# Side-chain swaps in a minibinder against a CBS domain-containing protein

The target was a CBS domain-containing protein from Chitinophagaceae, possibly a single domain of it.

Target sequence: MESLSNILDRKYPQFNTVTPQHSLRDALYQMCCENLEYLVVLEGNDFIGLLSEQDVTHKLFAGNKPIDELAVSDIMNCSLPVAESKDTIEWAMQVLSQYNSRYLAIFDQFEFKGIVSEKDLMKQTLNNRNRLAMESLAEESFNKSY

Starting binder sequence: MSEKEKKLEILKEIQEELKEIHEKVGELRDIVMSSSDSEITRLLNQIHNDVLIAAYKNARIMRKVEKE

Predicted starting complex, target first:
Amino acid sequence: MESLSNILDRKYPQFNTVTPQHSLRDALYQMCCENLEYLVVLEGNDFIGLLSEQDVTHKLFAGNKPIDELAVSDIMNCSLPVAESKDTIEWAMQVLSQYNSRYLAIFDQFEFKGIVSEKDLMKQTLNNRNRLAMESLAEESFNKSY
Amino acid sequence: MSEKEKKLEILKEIQEELKEIHEKVGELRDIVMSSSDSEITRLLNQIHNDVLIAAYKNARIMRKVEKE
Repeated sequence: MESLSNILDRKYPQFNTVTPQHSLRDALYQMCCENLEYLVVLEGNDFIGLLSEQDVTHKLFAGNKPIDELAVSDIMNCSLPVAESKDTIEWAMQVLSQYNSRYLAIFDQFEFKGIVSEKDLMKQTLNNRNRLAMESLAEESFNKSY
Repeated sequence: MSEKEKKLEILKEIQEELKEIHEKVGELRDIVMSSSDSEITRLLNQIHNDVLIAAYKNARIMRKVEKE
């Protein structure tokens, strides 16, 4: 029943962004220096795609061009599945599985709001399980003392 | 009416129609989620995804046309 908005609120307000025309080498340097798993690719305010470590590994290995000849647009993923911030974590996990994707692009009122990753969903799910487990232990302790 | 204004009028109509479709697909998605039919669910997830993407792209076209 928990929605994606909770995840987006914790990540809000910043995106680490790059343009499609940006040098791939410089973009990867930024990811490395800032310890980022991905960069959001924008053209103006328009969401274009995502540059992720996974995309780099697969496409550089398959390609013949040296990294110095590539722009972000040559490697970025433009085919992410999408959702809205009101969608549930359960629904989001279903969509990621169906599309074999680690990332989900979020749009509210048809405007880009951010990225939700498989890692974000797992972290939230584990936090919920830990909370429920702690609540059960607390209830068990209370019942035993009566 | 200018060519720009004509384009924007049509794009706005498309946007409203996509919004209505998105709402109806969402309603059907809620009904189907209480069902065990995995193929219908999978196809509906694809429709939901495609409609949302289409609406976003239409909005992006409108922003480009406004800048003409």

All structures and outcomes described here came from computation, and none was measured experimentally.

## Q to D at position 15

Swapping Q to D at position 15 left the binder predicted to underperform the baseline, at this point the starting design. Both side chains, on the first helix, only grazed target F110. Binder H22 lost its packing against target E84, but the contacts offered no clear explanation. Q15 was kept.

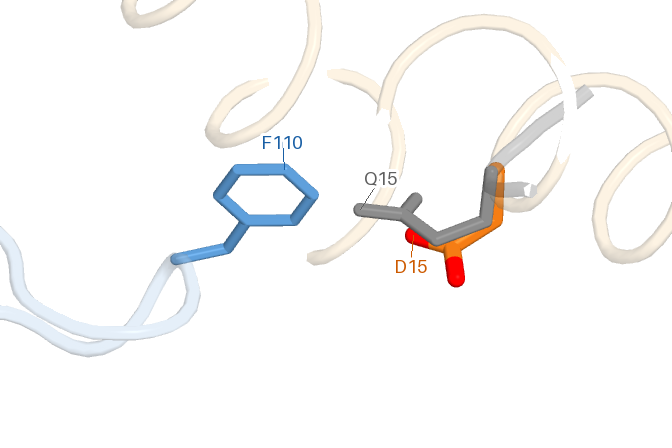
Q to D at position 15 beside target F110, with the old side chain gray, the new one orange and target residues blue. These views use one predicted model apiece and draw its polar contacts as dashes; the discussion ignores those that don't recur across predictions.

## H to K at position 22 and R to F at position 63

Predicted binding strength for this pair was far below the baseline's. H22 had hydrogen-bonded to target E84, and R63, on the second helix, had formed a salt bridge with target D46. The variant could not be placed reliably on the target, so its contacts were unknown. Both swaps were dropped.

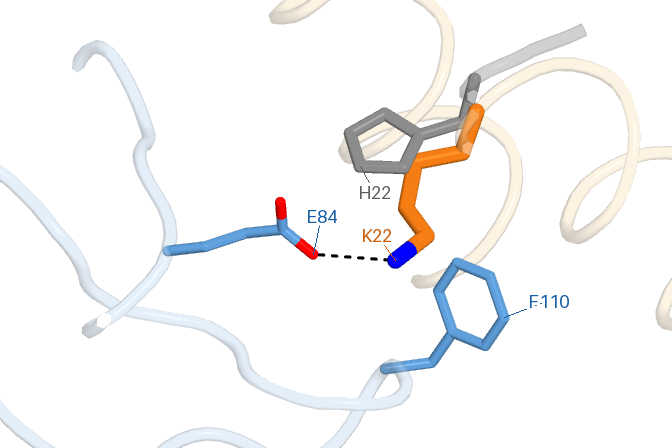
H to K at position 22, with target E84 and F110.

## N to M at position 45

When N to M at position 45 was introduced, the modelled complex was tighter. The asparagine, on the second helix, had rested against target W91 and hydrogen-bonded to Q98. Methionine gave up that bond but lay against W91, Q94, V95 and Q98. Its flexible, nonpolar chain probably covered this partly hydrophobic patch better. M45 entered the baseline.

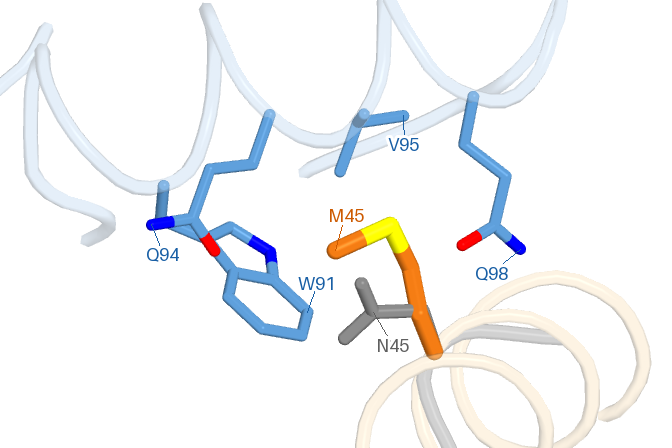
N to M at position 45, with target W91, Q94, V95 and Q98.

## H to F at position 22, M to I at 45, I to M at 53 and R to I at 63

The binder with these swaps was predicted to fall far short of the baseline. F22 touched target E84 and F110 but could not offer histidine's hydrogen bond. I45 and M53 kept their predecessors' partners, while I63 lost the salt bridge and scarcely reached target D46. The missing polar interactions were plausible causes, though neither was isolated. Nothing was retained.

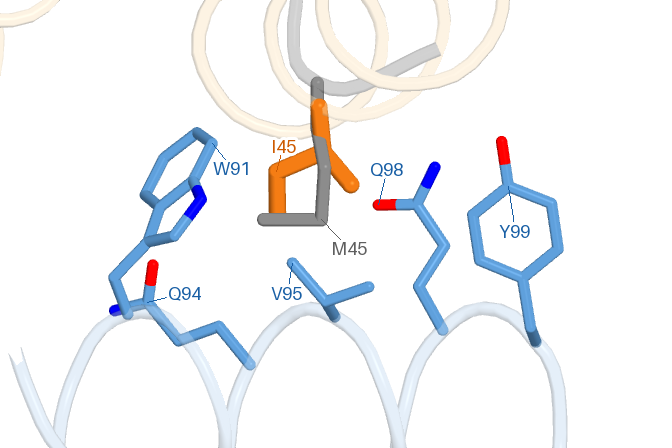
M to I at position 45, with target W91, Q94, V95, Q98 and Y99.

## M to E at position 45 and L to M at position 52

Predicted binding went down sharply with this pair. E45 still met target W91 and Q98 but lost Q94 and V95, and its charge may have suited that surface poorly. M52 kept leucine's contacts with target V82 and A83 while trading F110 for E84. Either swap could have contributed, and both were discarded.

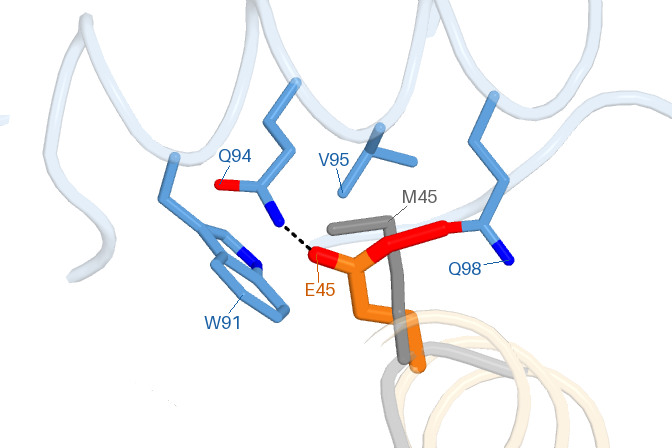
M to E at position 45, with target W91, Q94, V95 and Q98.

## H to L at position 22 and G to Y at position 26

Together, these swaps were predicted to outperform the baseline. L22 gave up the hydrogen bond to target E84 and only brushed it. Where glycine had made no lasting contact, Y26 lay against target E84, K86 and D87 and hydrogen-bonded to both acids. Tyrosine's reach and hydroxyl plausibly suited this charged loop, although its effect could not be separated from leucine's. Both were carried forward.

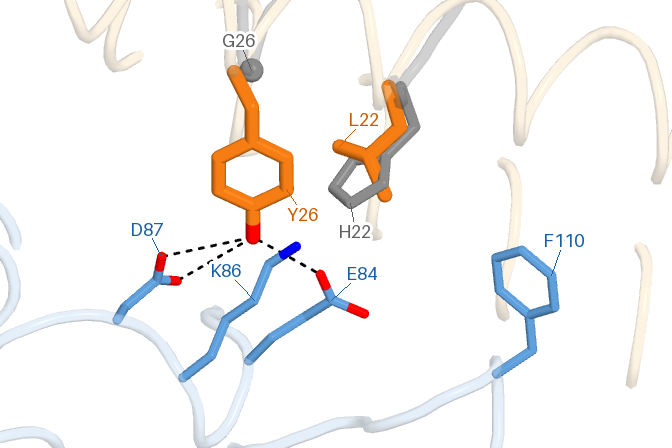
G to Y at position 26 and H to L at position 22, with target E84, K86, D87 and F110.

## R to M at position 60

Computed binding strength for R to M at position 60 seemed about level with the baseline. In this comparison arginine lay against target D46 without a salt bridge, and methionine made the same contact, suggesting that charge mattered little here. R60 stayed.

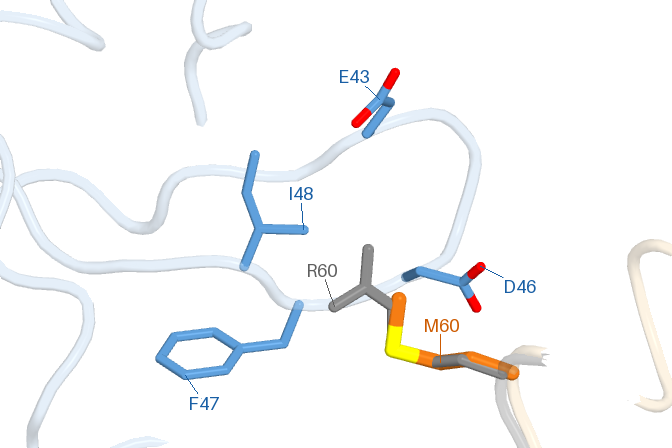
R to M at position 60, with target E43, D46, F47 and I48.

## R to Y at position 63

With R to Y at position 63, the modelled complex was far weaker. Uncharged tyrosine lost the salt bridge and hardly reached target D46, while binder Y26 lost its packing against target D87. This single swap implicated the charge pair, which may also have contributed to the earlier losses involving position 63. R63 was kept.

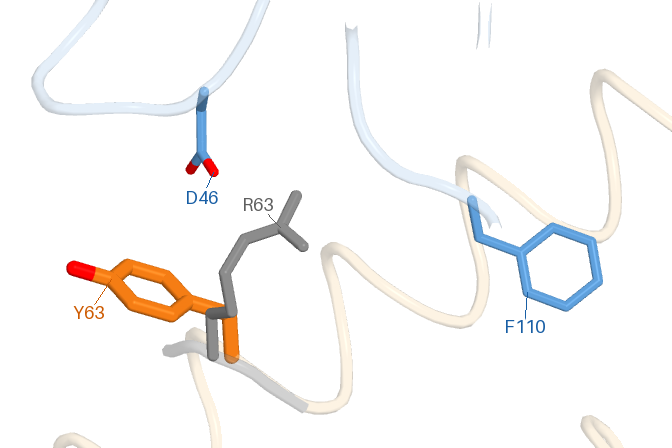
R to Y at position 63, with target D46 and F110.

## R to M at position 42, M to F at 45, A to V at 55 and R to M at 63

The binder with this set was expected to underperform the baseline by a wide margin. Previously, R42 had contacted target Q98, including a backbone hydrogen bond, M45 had covered the W91 patch, and A55 had touched target F110. No dependable bound arrangement emerged for the variant. Removing R63 was again a suspect, but the swaps could not be disentangled, and none was adopted.

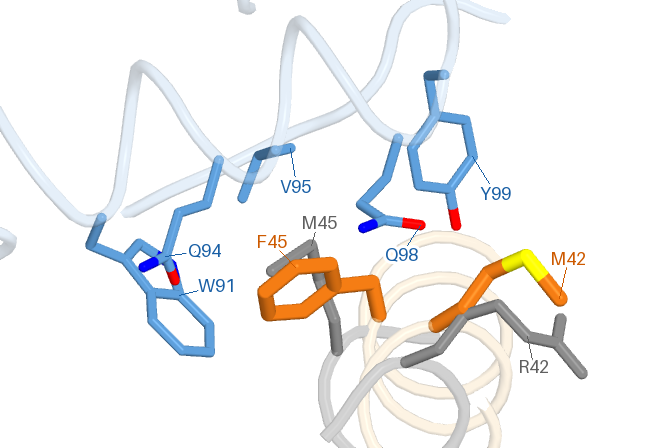
M to F at position 45 and R to M at position 42, with target W91, Q94, V95, Q98 and Y99.

## R to K at position 29

Predicted binding stayed roughly put with R to K at position 29. Both residues reached from the first helix to form a salt bridge with target D87 and lean against W91, so either long, positive side chain appeared adequate. The baseline kept arginine.

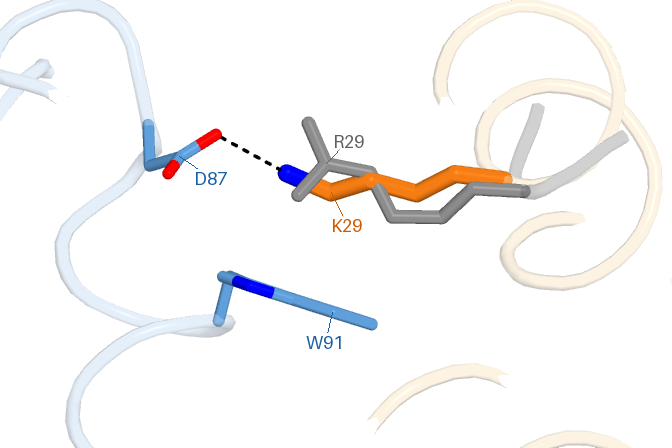
R to K at position 29, with target D87 and W91.

## R to K at position 29, H to Y at 48, I to W at 53 and A to R at 55

This combination was predicted to outperform the baseline, and all four swaps were carried forward. K29 preserved arginine's contacts. H48 had touched only target W91, whereas Y48 also met A83 and D87 and hydrogen-bonded to D87 and the E84 backbone. W53 extended isoleucine's contact with target V82 to F47 and F107, and hydrogen-bonded to the L80 backbone.

R55 exchanged alanine's contact with target F110 for a salt bridge with E84, while binder Y56 gained target F110, E111 and F112. The larger aromatics probably helped by combining packing with hydrogen bonding. Since K29 alone had been neutral, the gain likely arose among the other three swaps, whose shares remained unknown.

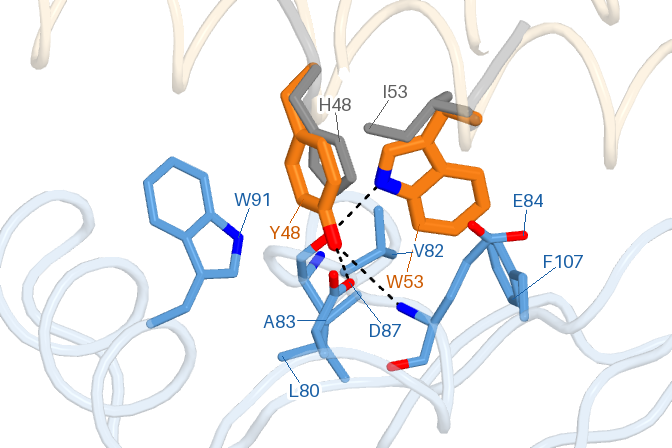
H to Y at position 48 and I to W at position 53, with target L80, V82, A83, E84, D87, W91 and F107.

## M to R at position 33

Predicted binding strength for M to R at position 33 was close to the baseline's. Methionine had touched target W91, while arginine found no stable partner, so that contact appeared dispensable. M33 remained.

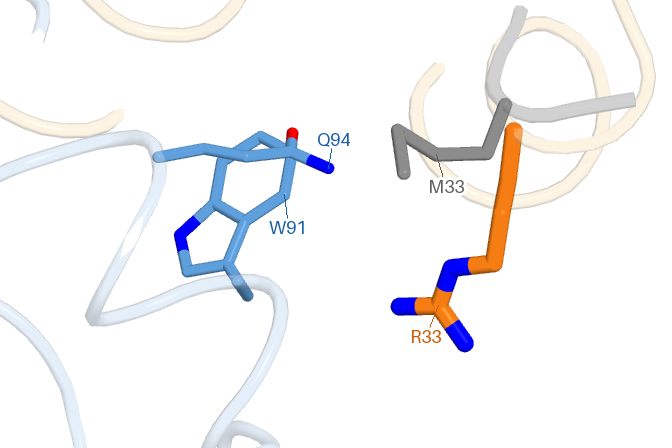
M to R at position 33, with target W91 and Q94.

## I to V at position 10

When I to V at position 10 was introduced, the modelled complex was essentially no different. Neither residue, early in the first helix, made sustained contact with the target. The swap was not adopted.

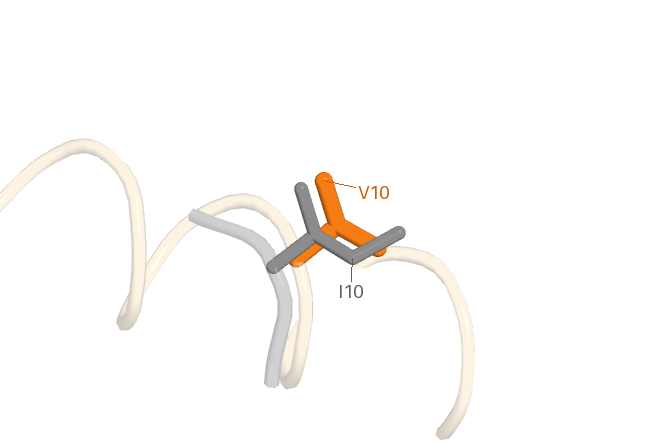
I to V at position 10, with no target residue near enough to draw.

## N to Q at position 49

The binder with N to Q at position 49 was predicted to underperform the baseline. Both amides contacted target P81, V82 and Y99 and hydrogen-bonded to the V82 backbone. However, binder Y48 lost its packing against target D87, and binder R55 gained target Q109. The longer side chain may have nudged the second helix out of its preferred fit. N49 stayed.

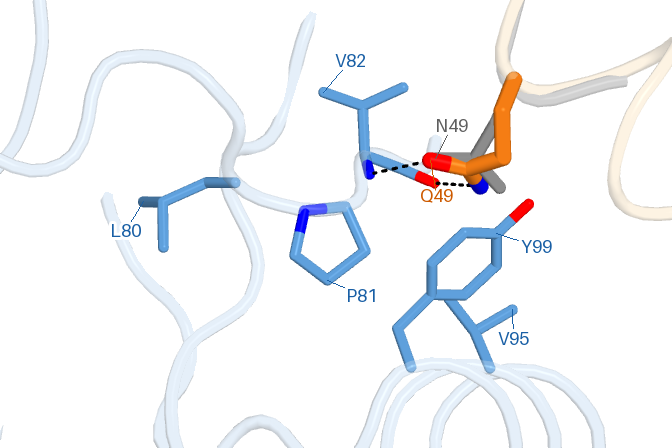
N to Q at position 49, with target L80, P81, V82, V95 and Y99.

## L to A at position 22 and N to Q at position 49

Computed binding went down with this pair. A22 lost leucine's faint contact with target E84, and Q49 again kept asparagine's partners. Binder V32 and M33 gained contacts around target W91, but Y26 lost packing against target E84, Y48 lost packing against D87, and R60 lost a salt bridge with D46 that it made in this baseline. Q49 alone had already been unfavorable, leaving alanine's role unclear. Both were dropped.

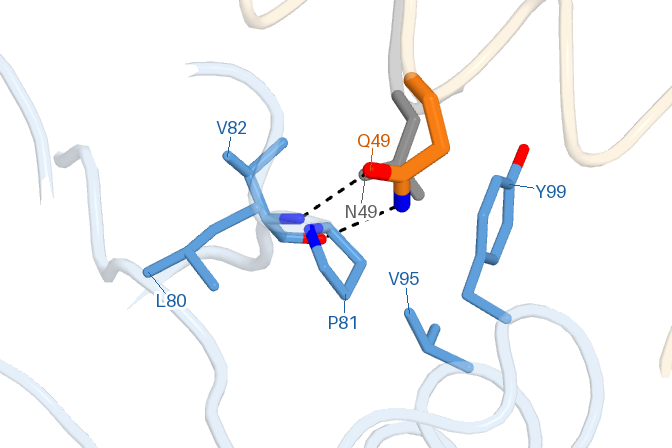
N to Q at position 49, with target L80, P81, V82, V95 and Y99.

## K to I at position 29, T to Y at 41, Y to I at 48 and R to V at 60

This set was predicted to rank far below the baseline. Y41 touched target W91 and hydrogen-bonded to Q94, which threonine had only skimmed. However, I29 and V60 lost salt bridges with target D87 and D46, respectively, and I48 kept only W91, forfeiting tyrosine's hydrogen bonds. Binder Y26 also lost packing against target E84 and K86. Stripping polar partners from the acidic loop probably outweighed the gains, though no swap was isolated. None was kept.

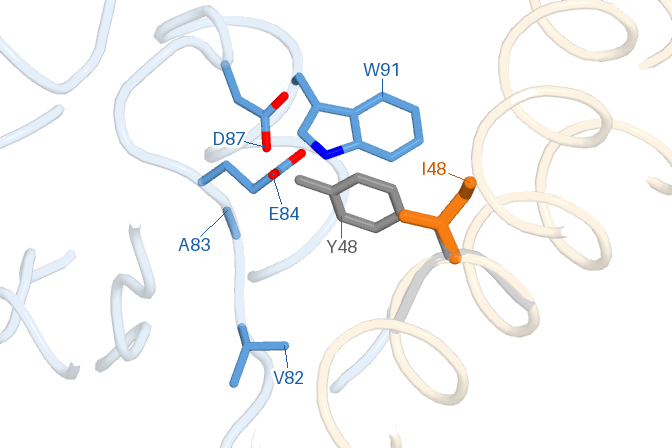
Y to I at position 48, with target V82, A83, E84, D87 and W91.

## The final design

The best design overall came from the eleventh round and carried L22, Y26, K29, M45, Y48, W53 and R55. Its interface was modelled with confidence, and it was predicted to bind far better than the starting design.

Final binder sequence: MSEKEKKLEILKEIQEELKEILEKVYELKDIVMSSSDSEITRLLMQIYNDVLWARYKNARIMRKVEKE

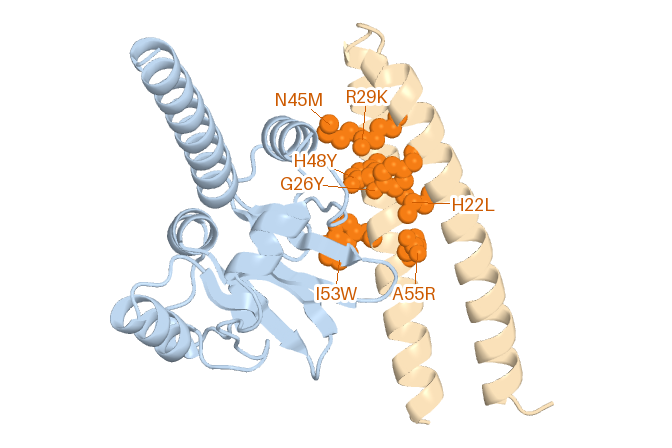
The final complex, with the target pale blue, the binder pale orange and side chains differing from the start as orange spheres.

## What the target wanted from a binder

The predictions favored a second helix carrying most of the interface. Single swaps supported methionine at binder position 45 against target W91 and V95, the short amide of N49 at the V82 backbone, and positively charged R63 opposite D46.

With evidence only from combined swaps, they also favored Y26, Y48 and R55 as polar partners for the target's E84 to D87 loop, and W53 against target F47, V82 and F107. Binder Y56 contacted that aromatic surface too, but was never varied. Position 29 accepted lysine or arginine, while positions 10, 33 and 60 tolerated their single swaps.

The predictions argued against replacing R63 with an uncharged residue, lengthening N49 to glutamine or placing aspartate at position 15. Less conclusively, they disfavored glutamate at 45 and purely aliphatic residues at 29 and 48, where the target's acidic loop appeared to need charged or hydrogen-bonding partners.